# Substitutions in an antibody against ThiS

The surface this antibody Fv covers on ThiS, a thiamine biosynthesis protein from Bacillaceae, spans several strands, the end of a helix, nearby loops and the C-terminal tail. All structures and outcomes here are computed, so real binding may differ.

Target sequence: MKLKINGDVVQVPDALKSVKELLEHLKLNDQIIIAEVNEEIIQNEKQNNTQIKENDKIELVRFVGGG

Starting design: VH: EVQLVESGGGLVQPGGSLRLSCAASGFTISSKYMHWVRQAPGKGLEWVGWIYASKGLADYADSVKGRFTISADTSKNTAYLQMNSLRAEDTAVYYCARRVDSKTYWGQGTLVTVSS VL: DIQMTQSPSSLSASVGDRVTITCRASQDIYHNLAWYQQKPGKAPKLLIYSADTLESGVPSRFSGSGSGTDFTLTISSLQPEDFATYYCQQTLLMPFTFGQGTKVEIK

Co-folded model of the target and the binder:
């Protein structure tokens, strides 16, 4: 399936079902990542239960906190 | 058209403070990530931090964390970089930037010189 | 953070030469890479986005290639106005990090 990640098209396996699986596929699961799906920020505890689908607009931000 | 204009740069002593402004036109800053990027003389580009004003989120590079604060005034469509406890290594041209789809738009930059 | 490594850090070339600059990412960034040209006293100017897509108004002597971790900017026939510093930037994960730059000097 195709996703739009931070503005660019990224081809990922169709078997990926959740934001958490996407982050694992991208090898970003060892960091604190804010994921935004279709302009909605996905709380960290909901990443495993949030589905992704063809043409979703996703923004990925490493966030350490402290501002 | 997207336009970004930085201002507020100047000469400041080590340990001093300075506030930079980034006036935006052609889009609303509250619903987007606004970035600050700097470039020391003769050196490369270094990301400084970002803000997403409508969601109350900001983050910073380790080199400036605790000293710099990014804020926004959505009524003026302007982002700010508050720089405290300035050091000589903070001397740079400071750019604000905004990414739209696959492209990044830059201001013309404002020079900050930290020198005793 | 995703680290970007450019090579070489500087080069000297003659007008008309073919110039190649490489950029390597610390992890797969797919096609999420941009190339910029910067002249002294100016903001970076976008040349290439999405790894290989030429920005409007950029001369066709500039081209980008690569995907994954290894990317190349090519200037097919160097012109005097191409004397500048070139940067790559990954755009997969904020913060969008930059390579250290490649200074191209015309000799």
């Amino acid at each position: 399936m195709k996703l739009k990640i931070n503005g660019d098209v990224v081809q990922v396996p169709d078997a990926l079902k959740s934001v958490k699986e996407l982050l694992e596929h991208l090898k970003l699961n060892d960091q604190i990542i804010i994921a935004e799906v279709n302009e909605e920020i996905i709380q960290n505890e909901k990443q495993n239960n949030t589905q992704i689908k063809e043409n979703d607009k996703i923004e990925l931000v490493r966030f350490v906190g402290g501002g | 058209e997207v336009q970004l204009v930085e201002s507020g740069g100047g000469l400041v002593q080590p340990g001093g403070s300075l506030r930079l402004s980034c006036a935006a036109s052609g889009f609303t800053i509250s619903s987007k990530y606004m970035h600050w990027v700097r470039q020391a003389p003769g050196k490369g580009l270094e990301w400084v931090g970002w803000i997403y004003a409508s969601k109350g989120l900001a983050d910073y590079a380790d080199s400036v964390k605790g000293r710099f604060t990014i804020s926004a005034d959505t009524s003026k469509n302007t982002a700010y970089l508050q720089m405290n406890s300035l050091r000589a290594e903070d001397t740079a041209v400071y750019y604000c930037a905004r990414r739209v789809d696959s492209k990044t738009y830059w201001g013309q930059g404002t020079l900050v010189t930290v020198s005793s | 953070d995703i680290q970007m490594t450019q090579s070489p850090s500087s080069l000297s070339a003659s007008v008309g030469d073919r110039v190649t600059i490489t950029c390597r990412a610390s992890q797969d960034i797919y096609h999420n890479l941009a190339w910029y040209q910067q002249k002294p006293g100016k903001a970076p100017k976008l040349l290439i986005y999405s790894a290989d897509t030429l920005e409007s108004g950029v001369p066709s002597r500039f081209s980008g290639s690569g995907s994954g971790t290894d990317f190349t900017l090519t200037i097919s026939s160097l012109q005097p106005e191409d004397f500048a510093t070139y940067y790559c930037q990954q755009t997969l994960l904020m913060p969008f990090t930059f390579g250290q730059g490649t200074k191209v000097e015309i000799k």

H: and L: mark the binder's heavy and light chains, each numbered sequentially. Residues without a prefix belong to the target. Each candidate is made from, and compared with, the best design so far, called the parent.

## H:L57→F / H:D59→I

Q: How does CDR-H2 take these hydrophobic substitutions?

A: Predicted affinity decreases. In the parent, H:L57 grazes I34, I41 and F63, while H:D59 rests against F63 and hydrogen-bonds to the V64 backbone. Isoleucine cannot make that side-chain bond, but the candidate has no reliable pose to confirm a cause.

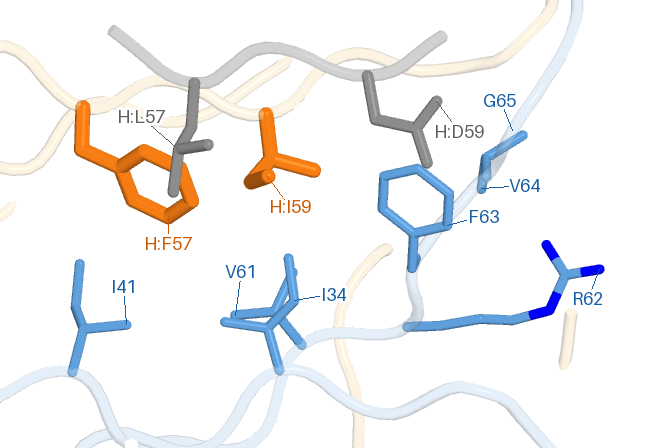
H:L57→F / H:D59→I near I34, I41, F63 and V64, with old side chains gray, new ones orange and target residues blue. Only one of the repeated predictions is pictured each time, with dashes for its possible hydrogen bonds; the text goes by what most predictions agree on, which may be fewer bonds.

## L:P95→N

Q: What happens when asparagine replaces this CDR-L3 proline?

A: The candidate outperforms in silico and becomes the parent. Proline only brushes R62, whereas asparagine lies against V61 and R62 and hydrogen-bonds to the R62 backbone. H:W50 also reaches I34, and H:D59 bonds to the G65 backbone. These gains apparently outweigh lost contacts, including salt bridges from H:R99 to D8 and H:D101 to K4.

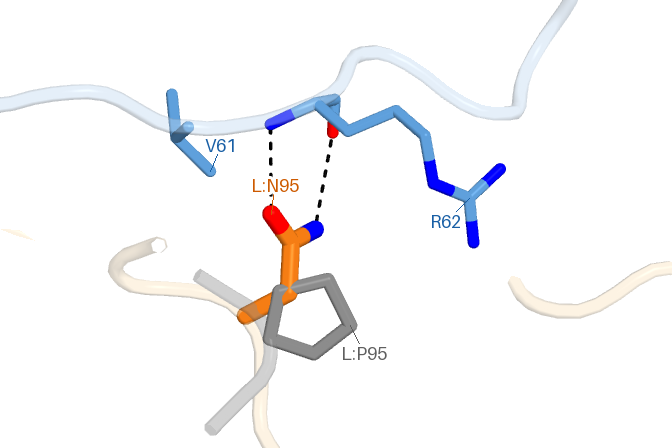
L:P95→N beside V61 and R62.

## H:Y33→T

Q: Can CDR-H1 use a smaller residue here?

A: Predicted affinity decreases sharply. The parent's tyrosine sits against V61, and the candidate cannot be placed with confidence. Threonine is probably too short to cover that hydrophobic side chain.

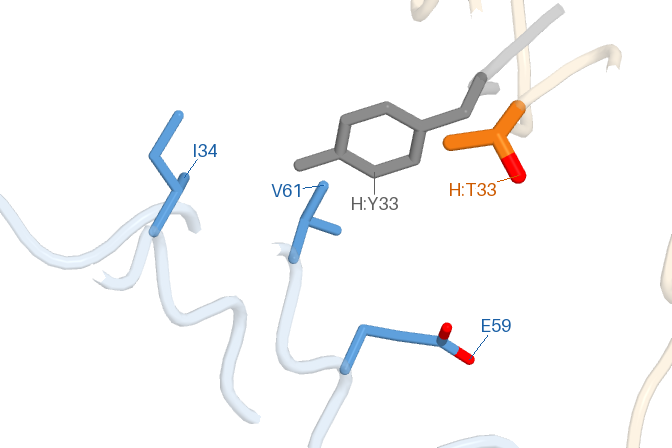
H:Y33→T with I34, E59 and V61.

## H:A58→T / L:F96→L

Q: What comes of changing CDR-H2 and CDR-L3 together?

A: Predicted affinity increases, and both substitutions are carried forward. Threonine keeps alanine's faint contact with F63 and also skims G67. Neither phenylalanine nor leucine at L:96 touches the target consistently. The contacts do not explain the gain, and neither substitution can be credited alone.

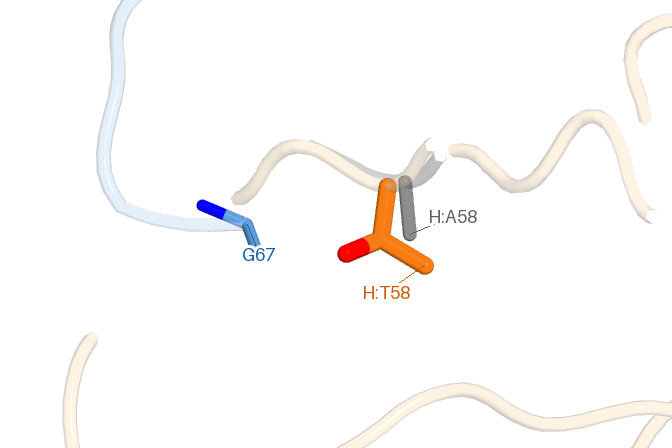
H:A58→T near G67.

## H:Y33→F / L:N95→P

Q: What if CDR-H1 loses a hydroxyl and CDR-L3 regains its proline?

A: This candidate underperforms in silico. Phenylalanine still covers V61 and adds I41, but proline gives up the hydrogen bond to the R62 backbone. That loss is a plausible cause, since the opposite substitution helped earlier, though phenylalanine may contribute.

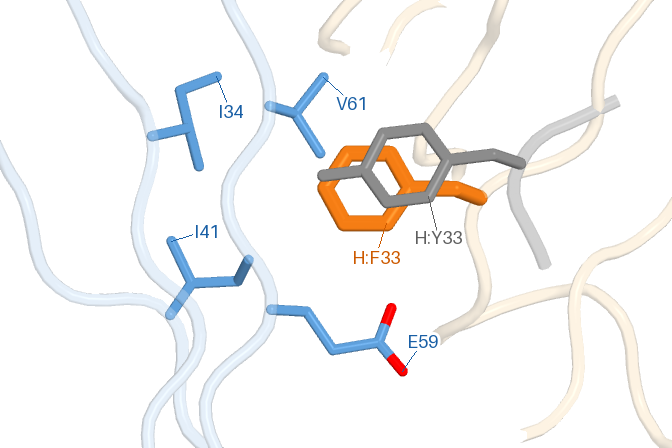
H:Y33→F with I34, I41, E59 and V61.

## H:D59→T / L:L93→W

Q: How do threonine in CDR-H2 and tryptophan in CDR-L3 fare?

A: They underperform badly in silico, with no dependable pose. The parent's H:D59 bonds to the V64 and G65 backbone, and L:L93 nestles against L28 and L60. Threonine may fall short of the tail, or tryptophan may crowd the leucines.

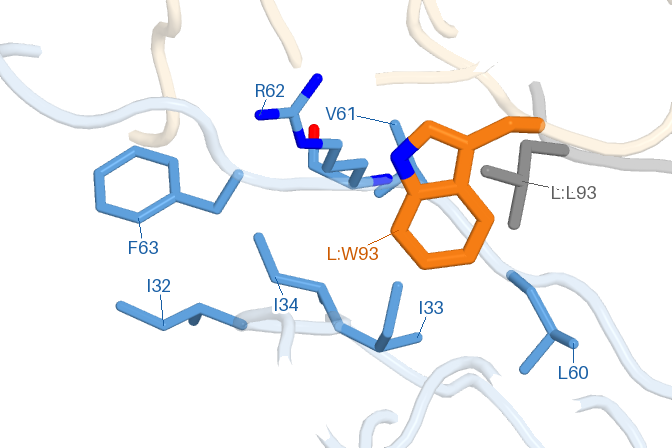
L:L93→W, overlaid on the parent's pose, near I33, L60, V61 and R62.

## L:M94→T

Q: What does a short, branched side chain do here in CDR-L3?

A: It brings a large decrease in predicted affinity. The backbone hydrogen bond with L60 and the contact with V61 survive, but methionine's packing against N6 and L60 disappears. Backbone pairing alone seems insufficient without a long side chain to fill the space.

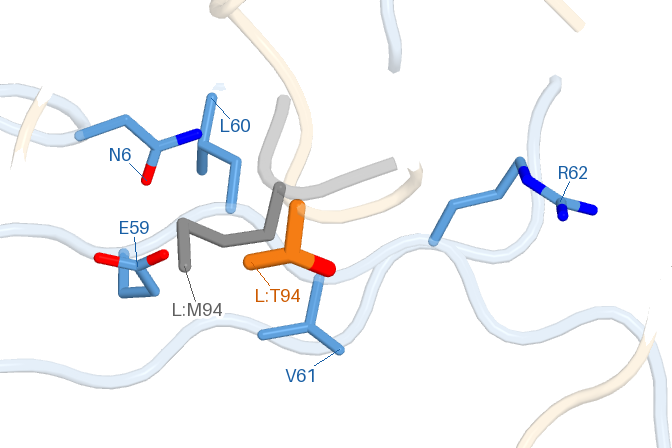
L:M94→T among N6, E59, L60, V61 and R62.

## H:Y33→F / L:N95→Y

Q: What happens with these aromatic residues in CDR-H1 and CDR-L3?

A: Predicted affinity decreases steeply. No trustworthy pose emerges, so the parent's contacts from H:Y33 to V61 and L:N95 to R62 cannot be followed. Because H:F33 gave a pose before, suspicion falls on the bulky tyrosine at L:95.

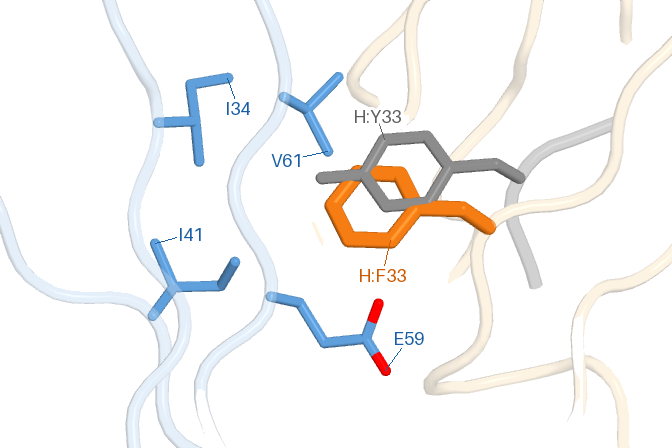
H:Y33→F near I34, I41, E59 and V61.

## H:K55→M / L:N32→Y

Q: How do methionine in CDR-H2 and tyrosine in CDR-L1 compare with the parent?

A: The pair underperforms in silico. Methionine leans on I41 as lysine did. Asparagine touched only D8, while tyrosine contacts I5, N6 and D8 and hydrogen-bonds to the I5 and D8 backbone. The richer contacts leave the decrease unexplained, and either substitution could be responsible.

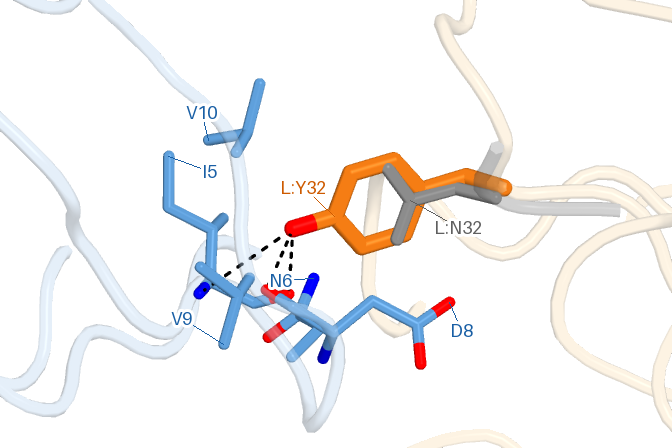
L:N32→Y beside I5, N6, D8, V9 and V10.

## L:L92→I

Q: Does side-chain branching matter at this CDR-L3 position?

A: Predicted affinity is essentially unchanged, so the parent stays. Isoleucine adds contact with I5, while H:K65 loses a bond to the G65 backbone. The hydrogen bond to N6 comes from the binder's main chain and persists, which may explain the tolerance.

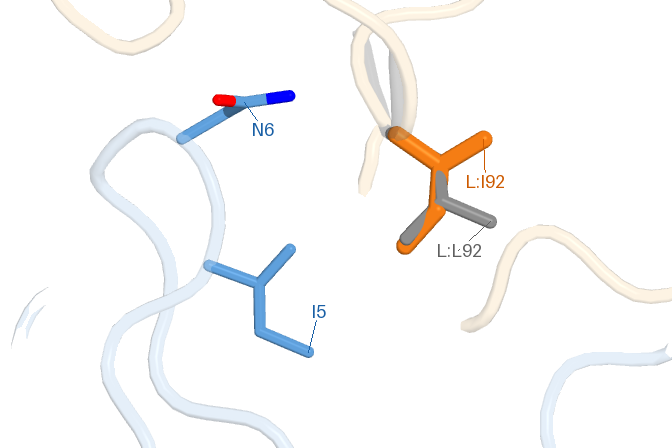
L:L92→I next to I5 and N6.

## H:Y33→F / H:T58→E

Q: What if phenylalanine in CDR-H1 is paired with glutamate in CDR-H2?

A: Predicted affinity decreases. The ring stays against V61, and glutamate grazes F63 but no longer G67. H:Y52 gains a hydrogen bond to E36, so the contacts offer no clear cause. Every candidate with H:F33 has underperformed in silico, though always with another substitution present.

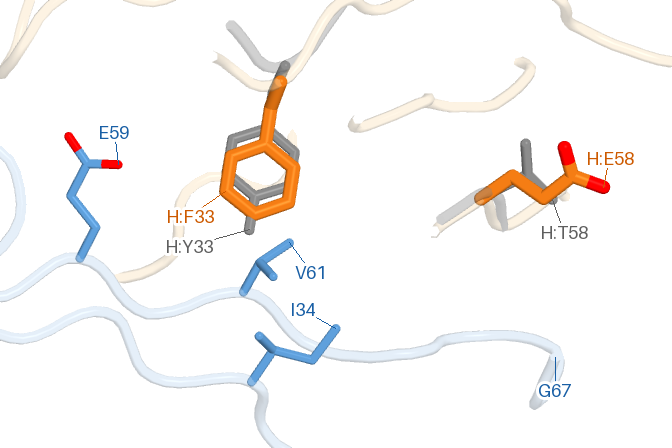
H:Y33→F / H:T58→E with I34, E59, V61 and G67.

## H:W50→V

Q: Can valine stand in for this CDR-H2 tryptophan?

A: The candidate underperforms by a wide margin in silico. Tryptophan spans I34, V61 and F63, while valine reaches only F63. H:Y33 and H:L57 pick up contact with F63, but H:D59 and H:K65 lose their bonds to G65. This hydrophobic patch appears to need a broad ring.

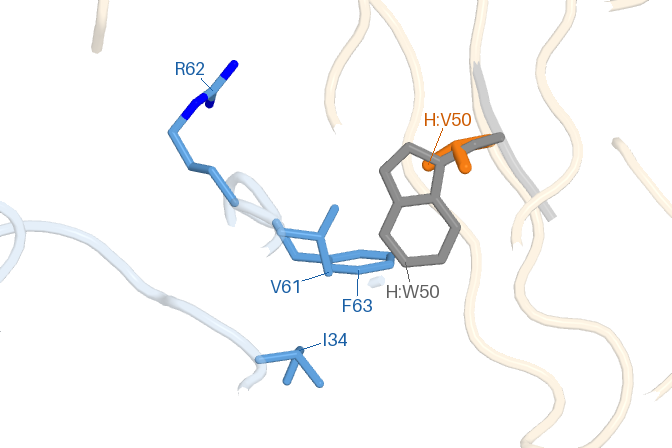
H:W50→V facing I34, V61, R62 and F63.

## H:Y52→T / L:S50→D

Q: What follows from threonine in CDR-H2 and aspartate in CDR-L2?

A: Predicted affinity decreases greatly. Serine hydrogen-bonded to D8, and aspartate instead puts a negative charge beside that acid. Repulsion is a likely cause, although threonine also gives up tyrosine's light contact with E36.

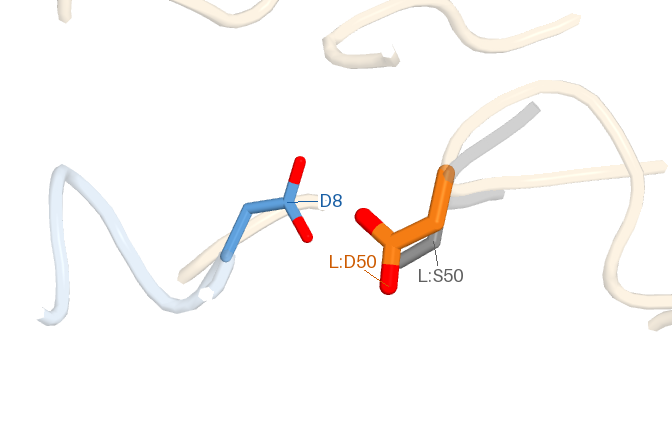
L:S50→D beside D8.

## H:D59→Y / L:L93→Y

Q: How does tyrosine fare in both CDR-H2 and CDR-L3?

A: It underperforms heavily in silico, and the pose is uncertain. The rings replace the aspartate that holds the tail's backbone and the leucine that meets L28 and L60. Either may be too bulky for its site.

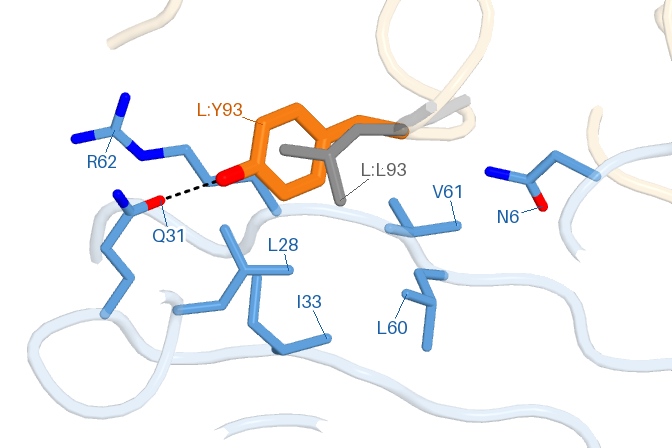
L:L93→Y among L28, Q31, I33, L60 and R62.

## H:D59→I

Q: What does this CDR-H2 substitution do by itself?

A: Predicted affinity decreases sharply, and no reliable pose is found. This candidate isolates H:59, where aspartate contacts F63 and V64 and bonds to the V64 and G65 backbone. Its carboxylate probably anchors the tail, which fits the results for every pair that replaced it.

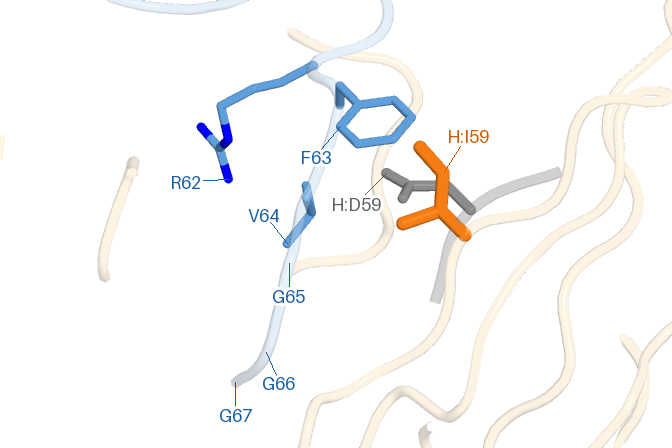
H:D59→I along the tail from R62 to G67.

## H:Y52→D / H:R99→D

Q: What is the effect of aspartates in CDR-H2 and CDR-H3?

A: The candidate strongly underperforms in silico and cannot be placed reliably. In the parent, H:Y52 only brushes E36, and H:R99 only brushes N6. Added negative charge near the acidic E36 and D8 may be unfavorable.

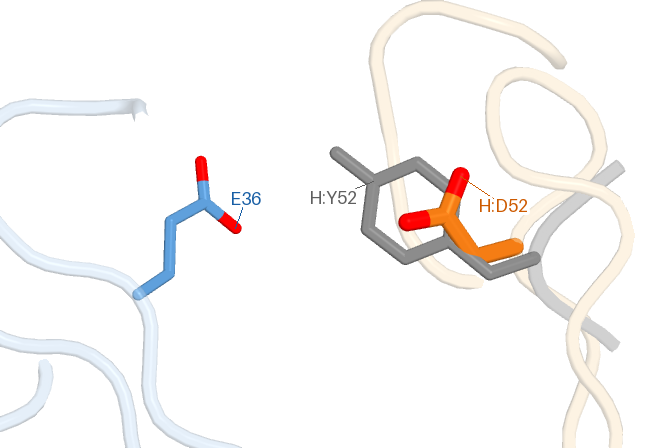
H:Y52→D near E36, overlaid on the parent's pose.

## H:R99→L / L:N32→L

Q: How does leucine fare in both CDR-H3 and CDR-L1?

A: Predicted affinity increases, making this the new parent. L:L32 keeps contact with D8 and adds the hydrophobic I5, while H:L99 has no lasting target contact. Elsewhere, H:Y52 bonds to E36, H:S102 bonds to the N6 backbone, L:H31 meets D8, and H:D101 no longer sits close to the like-charged E59. Leucine may fit beside I5 better than the larger tyrosine did, but neither was tested alone.

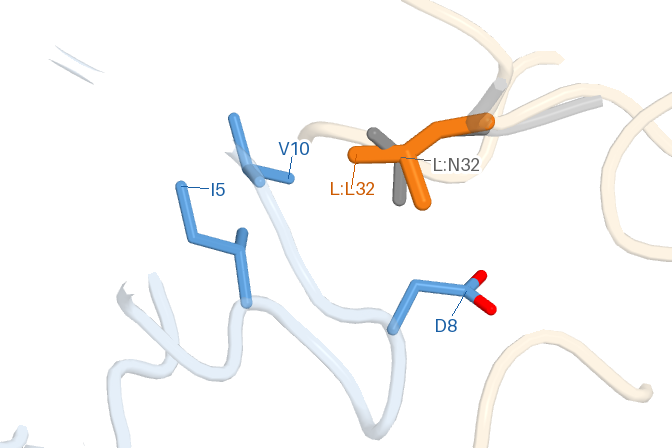
L:N32→L with I5, D8 and V10.

## L:Y30→T / L:N95→Y

Q: What if CDR-L1 loses a tyrosine and CDR-L3 gains one?

A: Predicted affinity decreases greatly. L:T30 keeps contact with V10 but loses L26 and the hydrogen bond to H25. L:Y95 still touches R62 without bonding to its backbone. Both losses probably matter, and contacts from H:D59 to G65 and L:L32 to I5 also disappear.

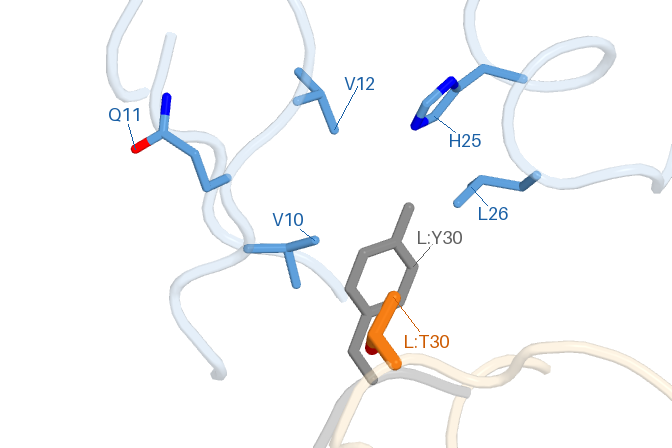
L:Y30→T near V10, H25 and L26.

## What this target wants from a binder

The best design carries H:A58→T / H:R99→L / L:N32→L / L:P95→N / L:F96→L. It far outperforms the starting design in silico, and its interface is predicted with confidence.

Final design: VH: EVQLVESGGGLVQPGGSLRLSCAASGFTISSKYMHWVRQAPGKGLEWVGWIYASKGLTDYADSVKGRFTISADTSKNTAYLQMNSLRAEDTAVYYCARLVDSKTYWGQGTLVTVSS VL: DIQMTQSPSSLSASVGDRVTITCRASQDIYHLLAWYQQKPGKAPKLLIYSADTLESGVPSRFSGSGSGTDFTLTISSLQPEDFATYYCQQTLLMNLTFGQGTKVEIK

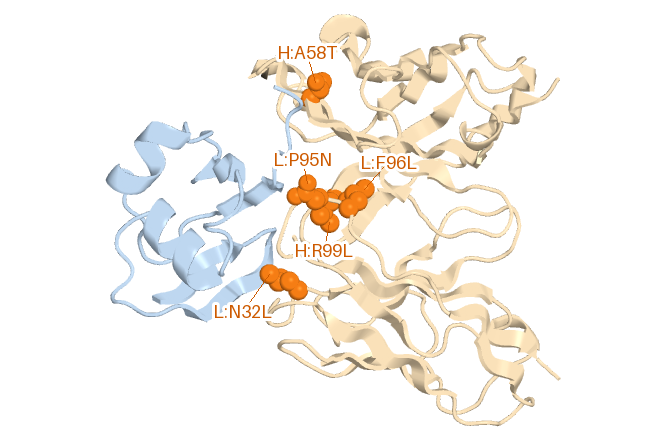
The final complex, with the target pale blue, the binder pale orange and the side chains that differ from the start as orange spheres.

The predictions favor broad hydrophobic cover over I34, V61 and F63, supplied by H:W50 and H:Y33, with the long L:M94 against N6 and L60. They also favor compact polar side chains that bond to the target's backbone: H:D59 at V64 and G65, and L:N95 at R62. Single substitutions support each of these positions.

Paired substitutions give weaker support for leucines at L:93, against L28 and L60, and at L:32, against I5. They also point to L:Y30 at the end of the helix, and to neutral hydrogen-bond donors facing the target's acids, with L:S50 at D8 and H:Y52 at E36. L:92 accepts leucine or isoleucine.

The predictions disfavor shrinking H:33, H:50 or L:94 and replacing H:D59. Less certainly, they argue against aromatic rings at L:93 or L:95 and negative charge near D8 or E36.